User: An exposed phenylalanine lies among the strands of a site on CheD, a probable bacterial chemoreceptor glutamine deamidase. How does a 73-residue minibinder meet that surface?

Target: MKNLLDTDLPVVNLHPGELFVAQEPTLITTLLGSCVSVCLFCPKQKTGAMCHGVMPVRSDLKIEDSFRFVDTSVRYMVEILTHGDVLCPNAGLVAKIFGGADVLDVRFGPMTDGRSIGSMNITAAREALARYHVPVSVEKVGGVHGCKLFFYTHTGDVLLRRIPRSFD

Starting binder: MELEIYINFSSLEEIVEKIKKLGKGIKILIKEYDPDNKIYEVFLAANDESSDEVIEEIVDLLLNKNFEPQDEQ

Predicted complex (target, then binder):
């Protein structure tokens, strides 16, 4: 199941609840539905990281501190990417957020606001990034279709391929 | 095939210049997503089966080359 792109880069595919912090130029891929990916890029160091969060946030981190949670994943990636510059500025990290589609069979009533399960993951990503003052340069989120995400860690570039409709 | 690409580039004109010779048989839409940070959105859609190779060539040209954008901020 190879992507259509020809690349000389190492390729890392993330499953739900995983993340990867690149040590060298890497193509990180994942498949998204209601889950959210946050892609972090440091232009000065040309390094990046990506996560695949499944759940928005657990405020009581007492249970397992797990990369299934968007907030935990963002914190870890920021800490690692800024580690070589300890406490120093989060200067130059930029984020892109993708996914959060409403692909679950949930009916929305007219009486509620903020209804997508994917939207809770999106909100958690925004709040986690704001906590570390990481600006969001691209946010392409929501909708009702999944996508395949390709993140190039050395440039910060992202390609999205929409999941095709079923073939009849 | 339909692709959405979020890419750092020096300007809209540079994207157009880089791909203007390759557009046969596909739809290309280039939008300024955040021009202050040099981020552009490129949509590529094939209208027929012969266009997938062209799409892949455009993607290679834009994403996986020795081109290095200057400041991203």
């Amino acid at each position: 199941m190879k992507n259509l792109l020809d690349t000389d880069l190492p390729v890392v595919n993330l499953h739900p609840g995983e993340l990867f912090v690149a040590q060298e130029p890497t193509l990180i891929t994942t498949l998204l539905g209601s889950c959210v990916s946050v892609c972090l890029f440091c232009p000065k160091q040309k390094t990046g990281a990506m996560c695949h969060g499944v759940m928005p946030v657990r405020s009581d981190l007492k249970i397992e501190d797990s990369f299934r949670f968007v907030d935990t994943s963002v914190r870890y990636m920021v800490e690692i990417l800024t580690h070589g510059d300890v406490l120093c500025p989060n200067a130059g990290l930029v984020a892109k957020i993708f996914g959060g589609a409403d692909v679950l069979d949930v009916r929305f009533g007219p009486m509620t606001d903020g209804r997508s399960i994917g939207s809770m993951n999106i909100t958690a990503a925004r709040e986690a990034l704001a906590r570390y003052h990481v600006p969001v340069s691209v946010e392409k989120v929501g909708g009702v279709h999944g996508c395949k995400l390709f993140f190039y860690t050395h440039t910060g570039d992202v390609l999205l391929r929409r999941i095709p409709r079923s073939f009849d | 095939m339909e692709l959405e690409i979020y890419i750092n580039f020096s300007s809209l004109e540079e994207i157009v210049e880089k791909i203007k010779k390759l557009g046969k048989g596909i739809k290309i839409l280039i939008k300024e997503y955040d021009p202050d940070n040099k981020i552009y959105e490129v949509f590529l859609a094939a209208n027929d089966e012969s266009s997938d190779e062209v799409i892949e060539e455009i993607v290679d040209l834009l994403l996986n080359k020795n081109f290095e954008p200057q400041d991203e901020q």

Reply: The binder's first strand pairs with the target's strand around V158 and L160, laying binder Y6 against that phenylalanine, F98. Binder helix 2 covers target L159. All structures and binding changes here are computational predictions, not observations.

User: Taking that binder as the parent sequence, what does M1L/N8E/I39Y do?

Reply: Predicted affinity falls sharply, and no reliable pose emerges. In the parent's strands, N8 hydrogen-bonds to target D157, I39 touches target S137 and V138, and M1 has no steady contact. Glutamate might repel D157 and tyrosine might crowd its neighbors, but neither is isolated.

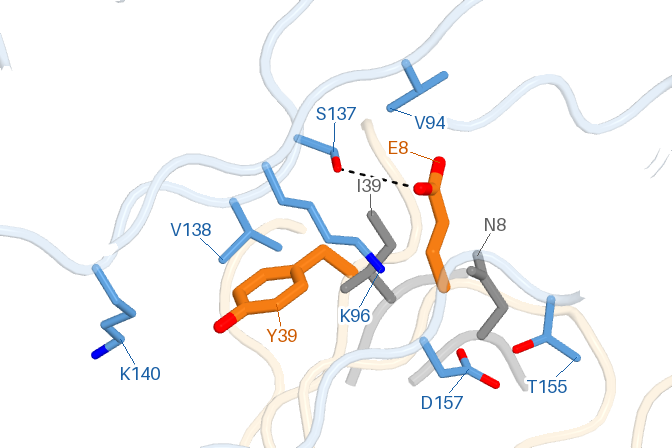
I39Y and N8E near target V138 and D157, with old side chains gray, new ones orange and target residues blue. Each close-up shows one of several predicted models, with close polar atoms joined by dashes; some don't hold up in repeat predictions, and the text doesn't count them.

User: What about F67K?

Reply: Predicted affinity is about the same. Neither side chain at this loop position holds a contact with the target, so the parent stays.

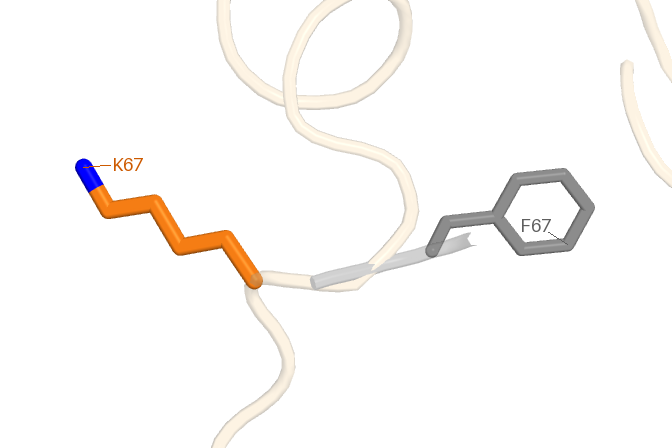
F67K, with the old binder laid onto the new pose and no target residue close enough to draw.

User: And Y33E, in strand 2?

Reply: The modelled interaction gets stronger, making this the parent sequence. Tyrosine touches target V138 and hydrogen-bonds to the backbone of target E139. Glutamate keeps the V138 contact and forms a salt bridge with target K140. Binder D34 also reaches target S137, while binder I39 leaves V138. A slimmer polar side chain may suit this spot.

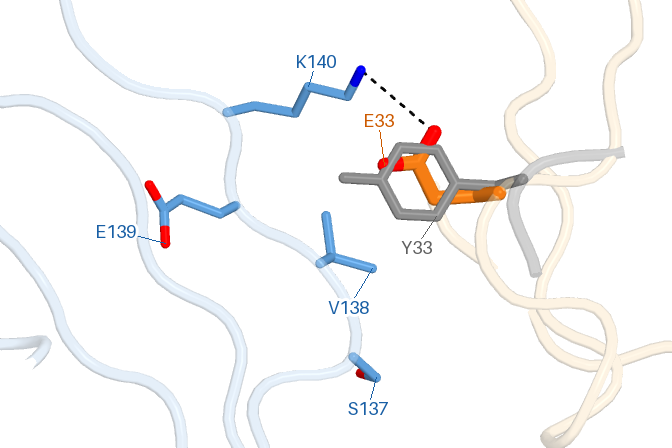
Y33E beside target V138, E139 and K140.

User: How does Q73N fare?

Reply: The calculation has no real preference. Neither terminal residue engages the target, and although binder E33 and D34 lose their packing against target V138 and S137, that has no evident cost. The parent is unchanged.

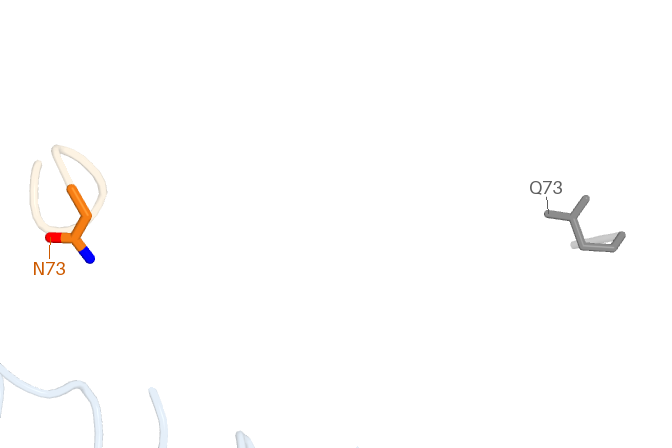
Q73N, with the old binder laid onto the new pose and no target residue in range.

User: What happens with I7V/N37F/N66L?

Reply: This design is heavily disfavored by the calculation, which cannot place it with confidence. In the parent, I7 rests against target D157, loop residue N37 grazes target S137, and N66 has no lasting contact. Those contacts don't identify a cause.

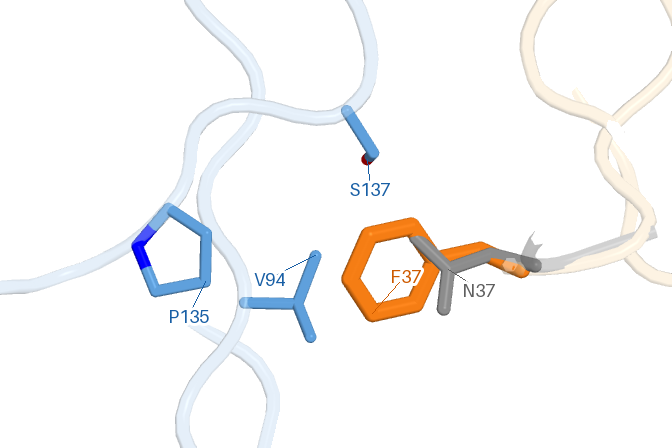
N37F, from the combined design, with target V94, P135 and S137.

User: And I7V alone?

Reply: Predicted affinity holds level. Valine, another strand-friendly branched residue, still touches target D157, though binder L63 loses target L159. The parent keeps isoleucine.

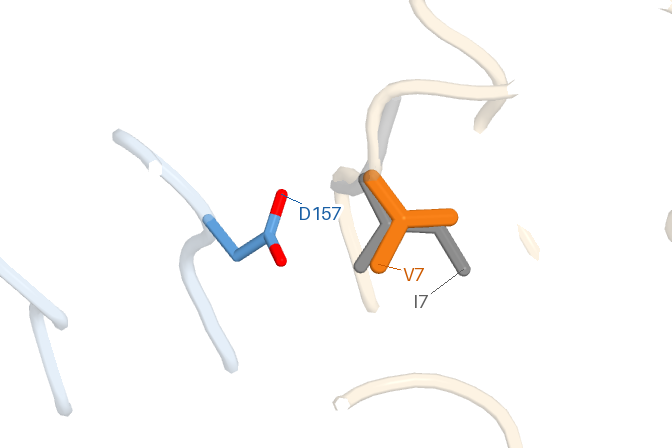
I7V next to target D157.

User: And N37F alone?

Reply: Predicted affinity rises, and this design becomes the parent sequence. Where asparagine only grazes target S137, the ring lies against target V94, P135 and S137. Burying that largely nonpolar patch probably outweighs the contacts that binder E33, E56 and L63 lose. The triple mutation's poor showing therefore points to N66L or to the combination.

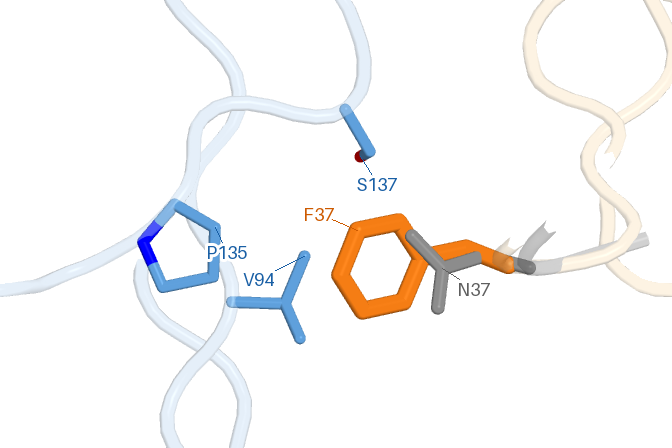
N37F with target V94, P135 and S137.

User: What does F37I do there?

Reply: The modelled interaction gets weaker, so phenylalanine stays. Isoleucine loses target P135 and only brushes V94 and S137, while binder I39 regains target V138 and binder D34 loses S137. Being hydrophobic seems insufficient, perhaps because branching next to the backbone fits this loop poorly.

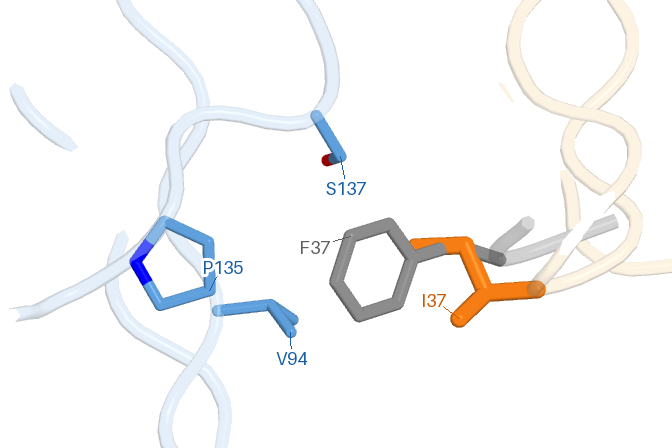
F37I near target V94, P135 and S137.

User: How about I5Y?

Reply: Predicted affinity falls steeply, with no dependable pose. Binder I5 sits in the paired strand, in light contact with target V158 and L159. A bulky ring may not fit there without disturbing the pairing. The mutation is dropped.

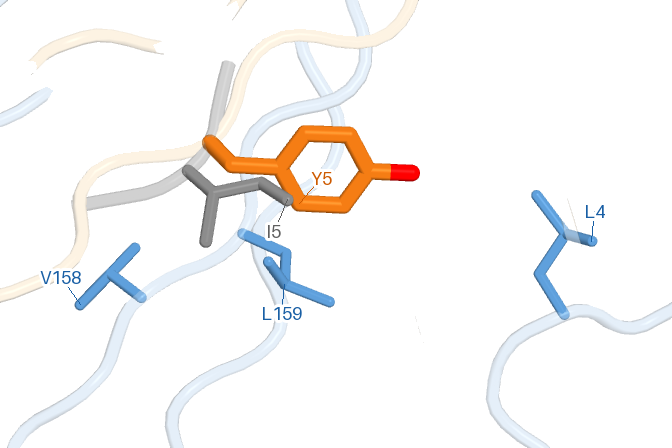
I5Y with target L4, V158 and L159.

User: What comes of D71S?

Reply: The modelled interaction is essentially unchanged. Neither aspartate nor serine in the binder's tail makes steady contact with the target, and the parent remains.

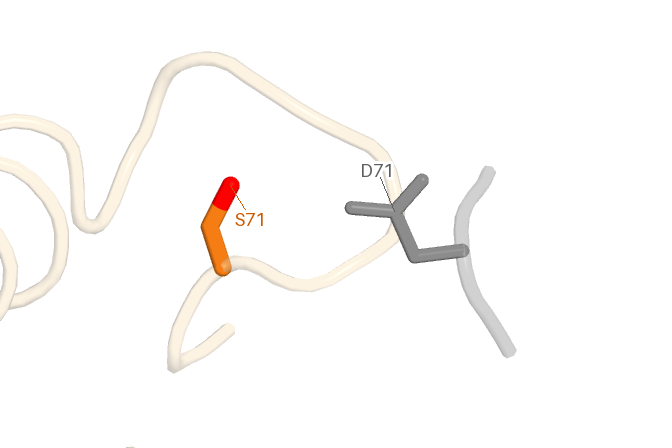
D71S, with the old binder laid onto the new pose and no target residue nearby.

User: And F67K on the current parent?

Reply: Again, predicted affinity hardly moves. The position still has no steady partner on the target, and the mutation is not kept.

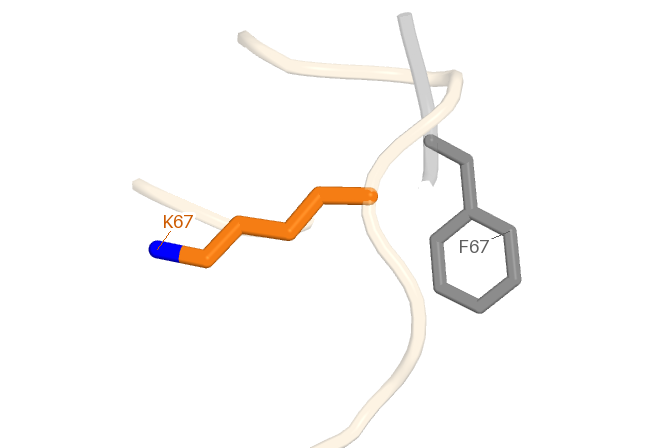
F67K, with no target residue near enough to show.

User: What about M1Q/V59Y/K65Y?

Reply: The calculation strongly disfavors it and finds no trustworthy pose. In the parent, M1 has no steady contact, helix residue V59 nestles against target L4 and L159, and loop residue K65 touches target T155 and forms a salt bridge with D157. Crowding at 59 and lost charge at 65 are both plausible causes.

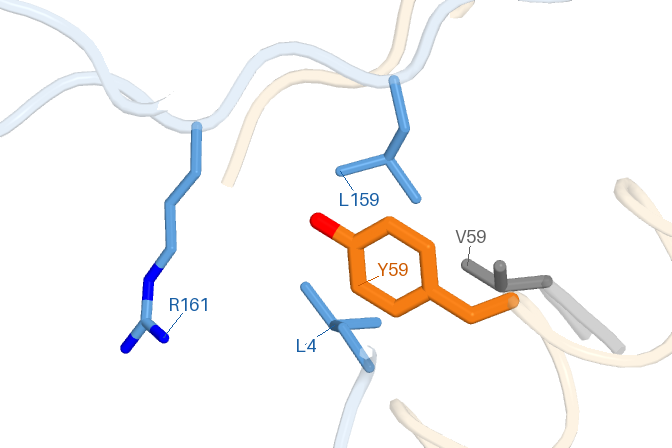
V59Y, laid onto the earlier design's pose, with target L4, L159 and R161.

User: How does L3F/E4N/F37V turn out?

Reply: The modelled interaction gets much weaker. Binder F3 keeps leucine's contacts with target L159 and R161 but loses L4. Binder N4 keeps the backbone hydrogen bond to target L160 but gives up packing there and the salt bridge to R162. Binder V37 merely skims target S137. New contacts from binder E2, I5 and Y6 don't compensate, and no single mutation can be blamed. The parent stands.

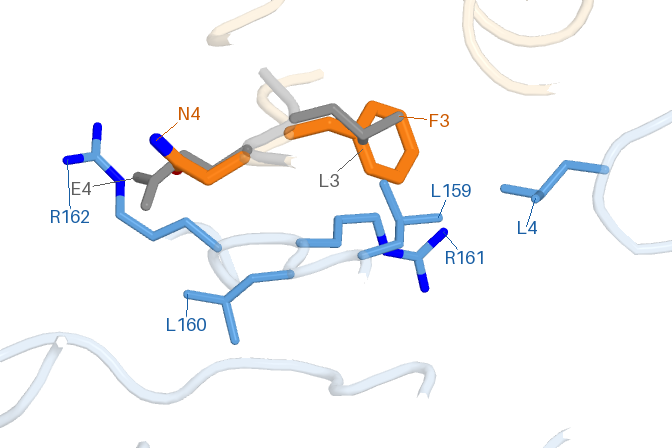
L3F and E4N along target L159, L160, R161 and R162.

User: And I7V now that F37 is present?

Reply: It makes little difference to predicted affinity and is not adopted. Valine preserves the contact with target D157, while binder I5 settles against target L159 and binder E4 loses its packing with L160.

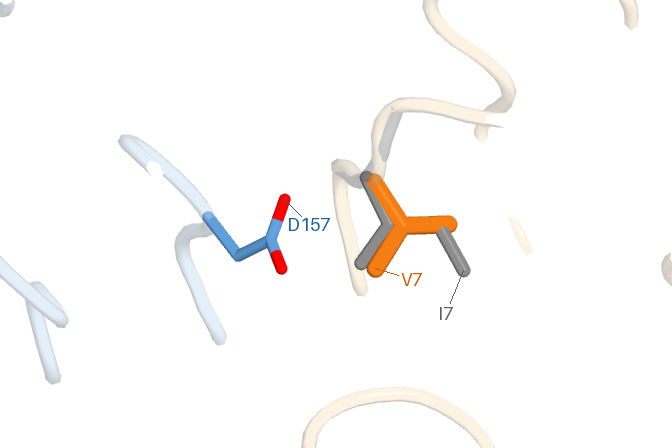
I7V alongside target D157.

User: What does E33Q do?

Reply: The calculation rates it about level with the parent, which keeps E33. Glutamine trades the salt bridge with target K140 for a hydrogen bond to the S137 backbone and contact with V138. The charge therefore appears dispensable when a similar polar side chain finds other partners.

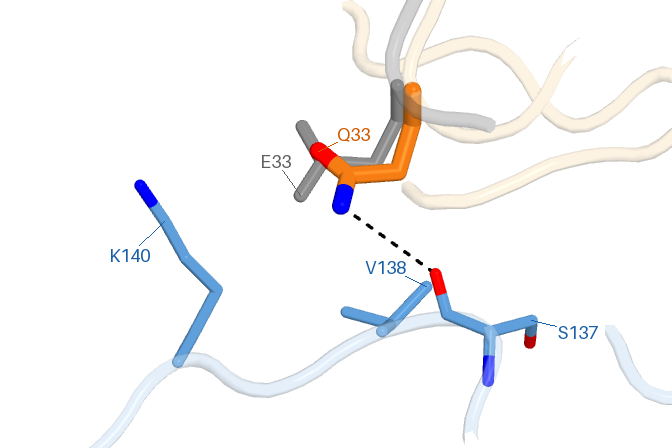
E33Q with target S137, V138 and K140.

User: And K65Y by itself?

Reply: Predicted affinity falls a long way, so lysine stays. Tyrosine loses both the contact with target T155 and the salt bridge to D157, and finds no replacement. A positive charge beside that aspartate appears important, and this mutation could be enough to explain the M1Q/V59Y/K65Y result.

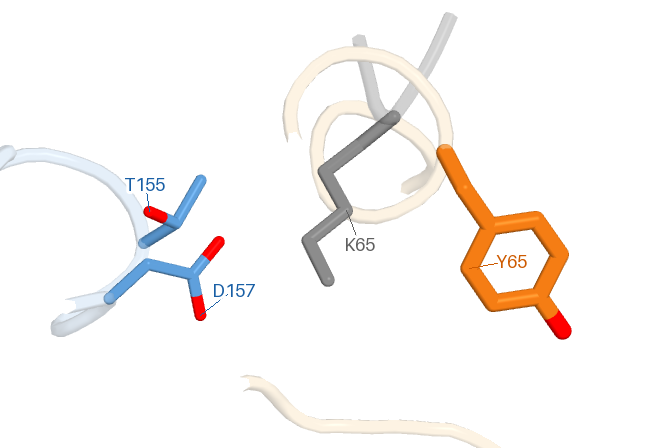
K65Y near target T155 and D157.

User: What about M1Y?

Reply: It is disfavored by the calculation and set aside. Tyrosine reaches target R161, where methionine has no steady contact, and binder I5 gains target L159. However, binder L3 loses L159, and binder E33 and E41 lose their salt bridges to target K140. The new contacts may come at the expense of the wider fit.

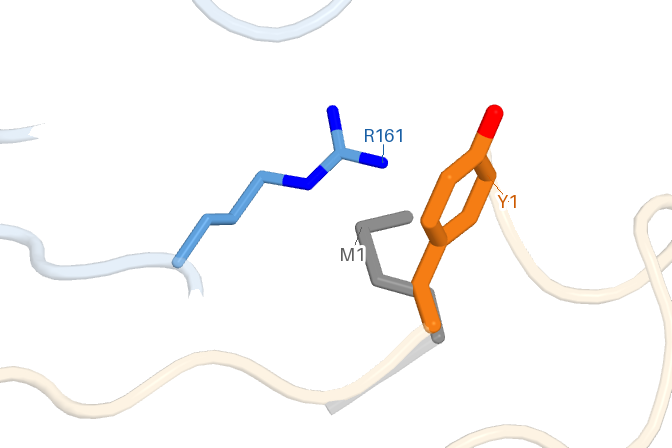
M1Y beside target R161.

User: What happens with E4D/F37L/E56I?

Reply: Predicted affinity rises, and this becomes the parent sequence. Binder D4 loses packing with target L160 but keeps that backbone hydrogen bond and the R162 salt bridge. Binder L37 retains only target V94. In helix 2, I56 touches target M1, K2 and N3, where glutamate reaches only N3.

Binder E2 also gains a backbone hydrogen bond and a salt bridge with target R162, and binder I5 meets target L159, while binder L3, D34 and E41 lose contacts. Longer strand pairing and better coverage of the target's N-terminus may explain the gain, but the mutations' shares can't be separated.

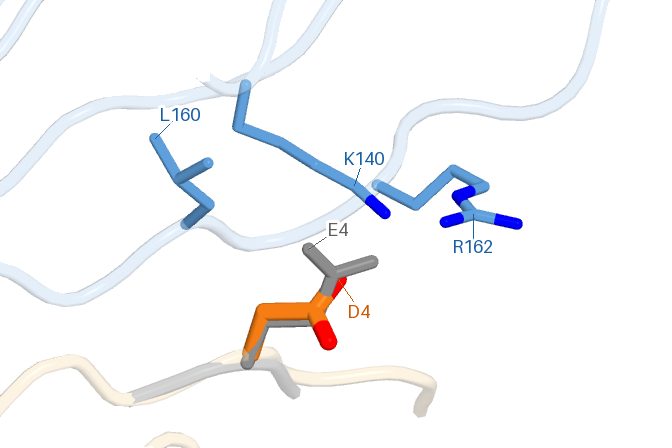
E4D with target K140, L160 and R162.

User: Which design is best overall?

Reply: That one, which carries E4D/Y33E/N37L/E56I relative to the start. Its modelled interaction is far stronger than the starting binder's, and its interface is predicted with confidence.

Its sequence: MELDIYINFSSLEEIVEKIKKLGKGIKILIKEEDPDLKIYEVFLAANDESSDEVIIEIVDLLLNKNFEPQDEQ

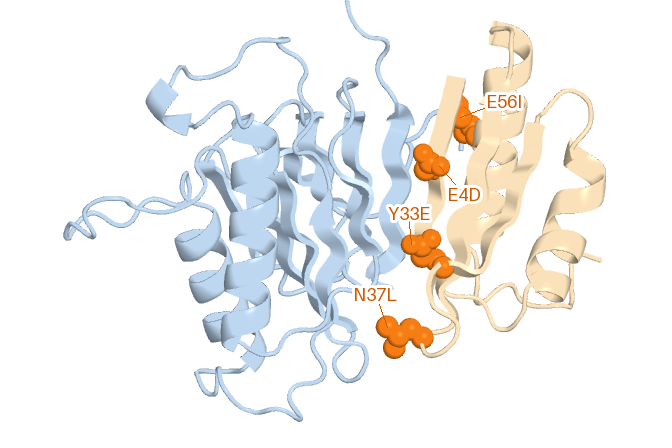
The final complex, with the target pale blue, the binder pale orange and side chains that differ from the start as orange spheres.

User: So what does this target want from a binder?

Reply: The predictions favor a strand whose positions 2, 4 and 6 pair with the backbone of target R162, L160 and V158. Acidic side chains at binder 2 and 4 meet R162, and binder Y6 covers target F98, V138 and K140, though it is never varied. Compact aliphatic residues at binder 5 and 59 lie against target L159, and isoleucine or valine serves at 7.

Around that strand, the predictions favor binder K65 for target D157, glutamate or glutamine at 33, and phenylalanine at 37 reaching target V94. Leucine at 37 and isoleucine at 56, against the target's N-terminus, are supported only in combination.

They disfavor tyrosine at binder 1, 5 and 65, and isoleucine in place of phenylalanine at 37. The mutations tried at binder 67, 71 and 73, which lack steady target contacts, leave predicted affinity about where it is.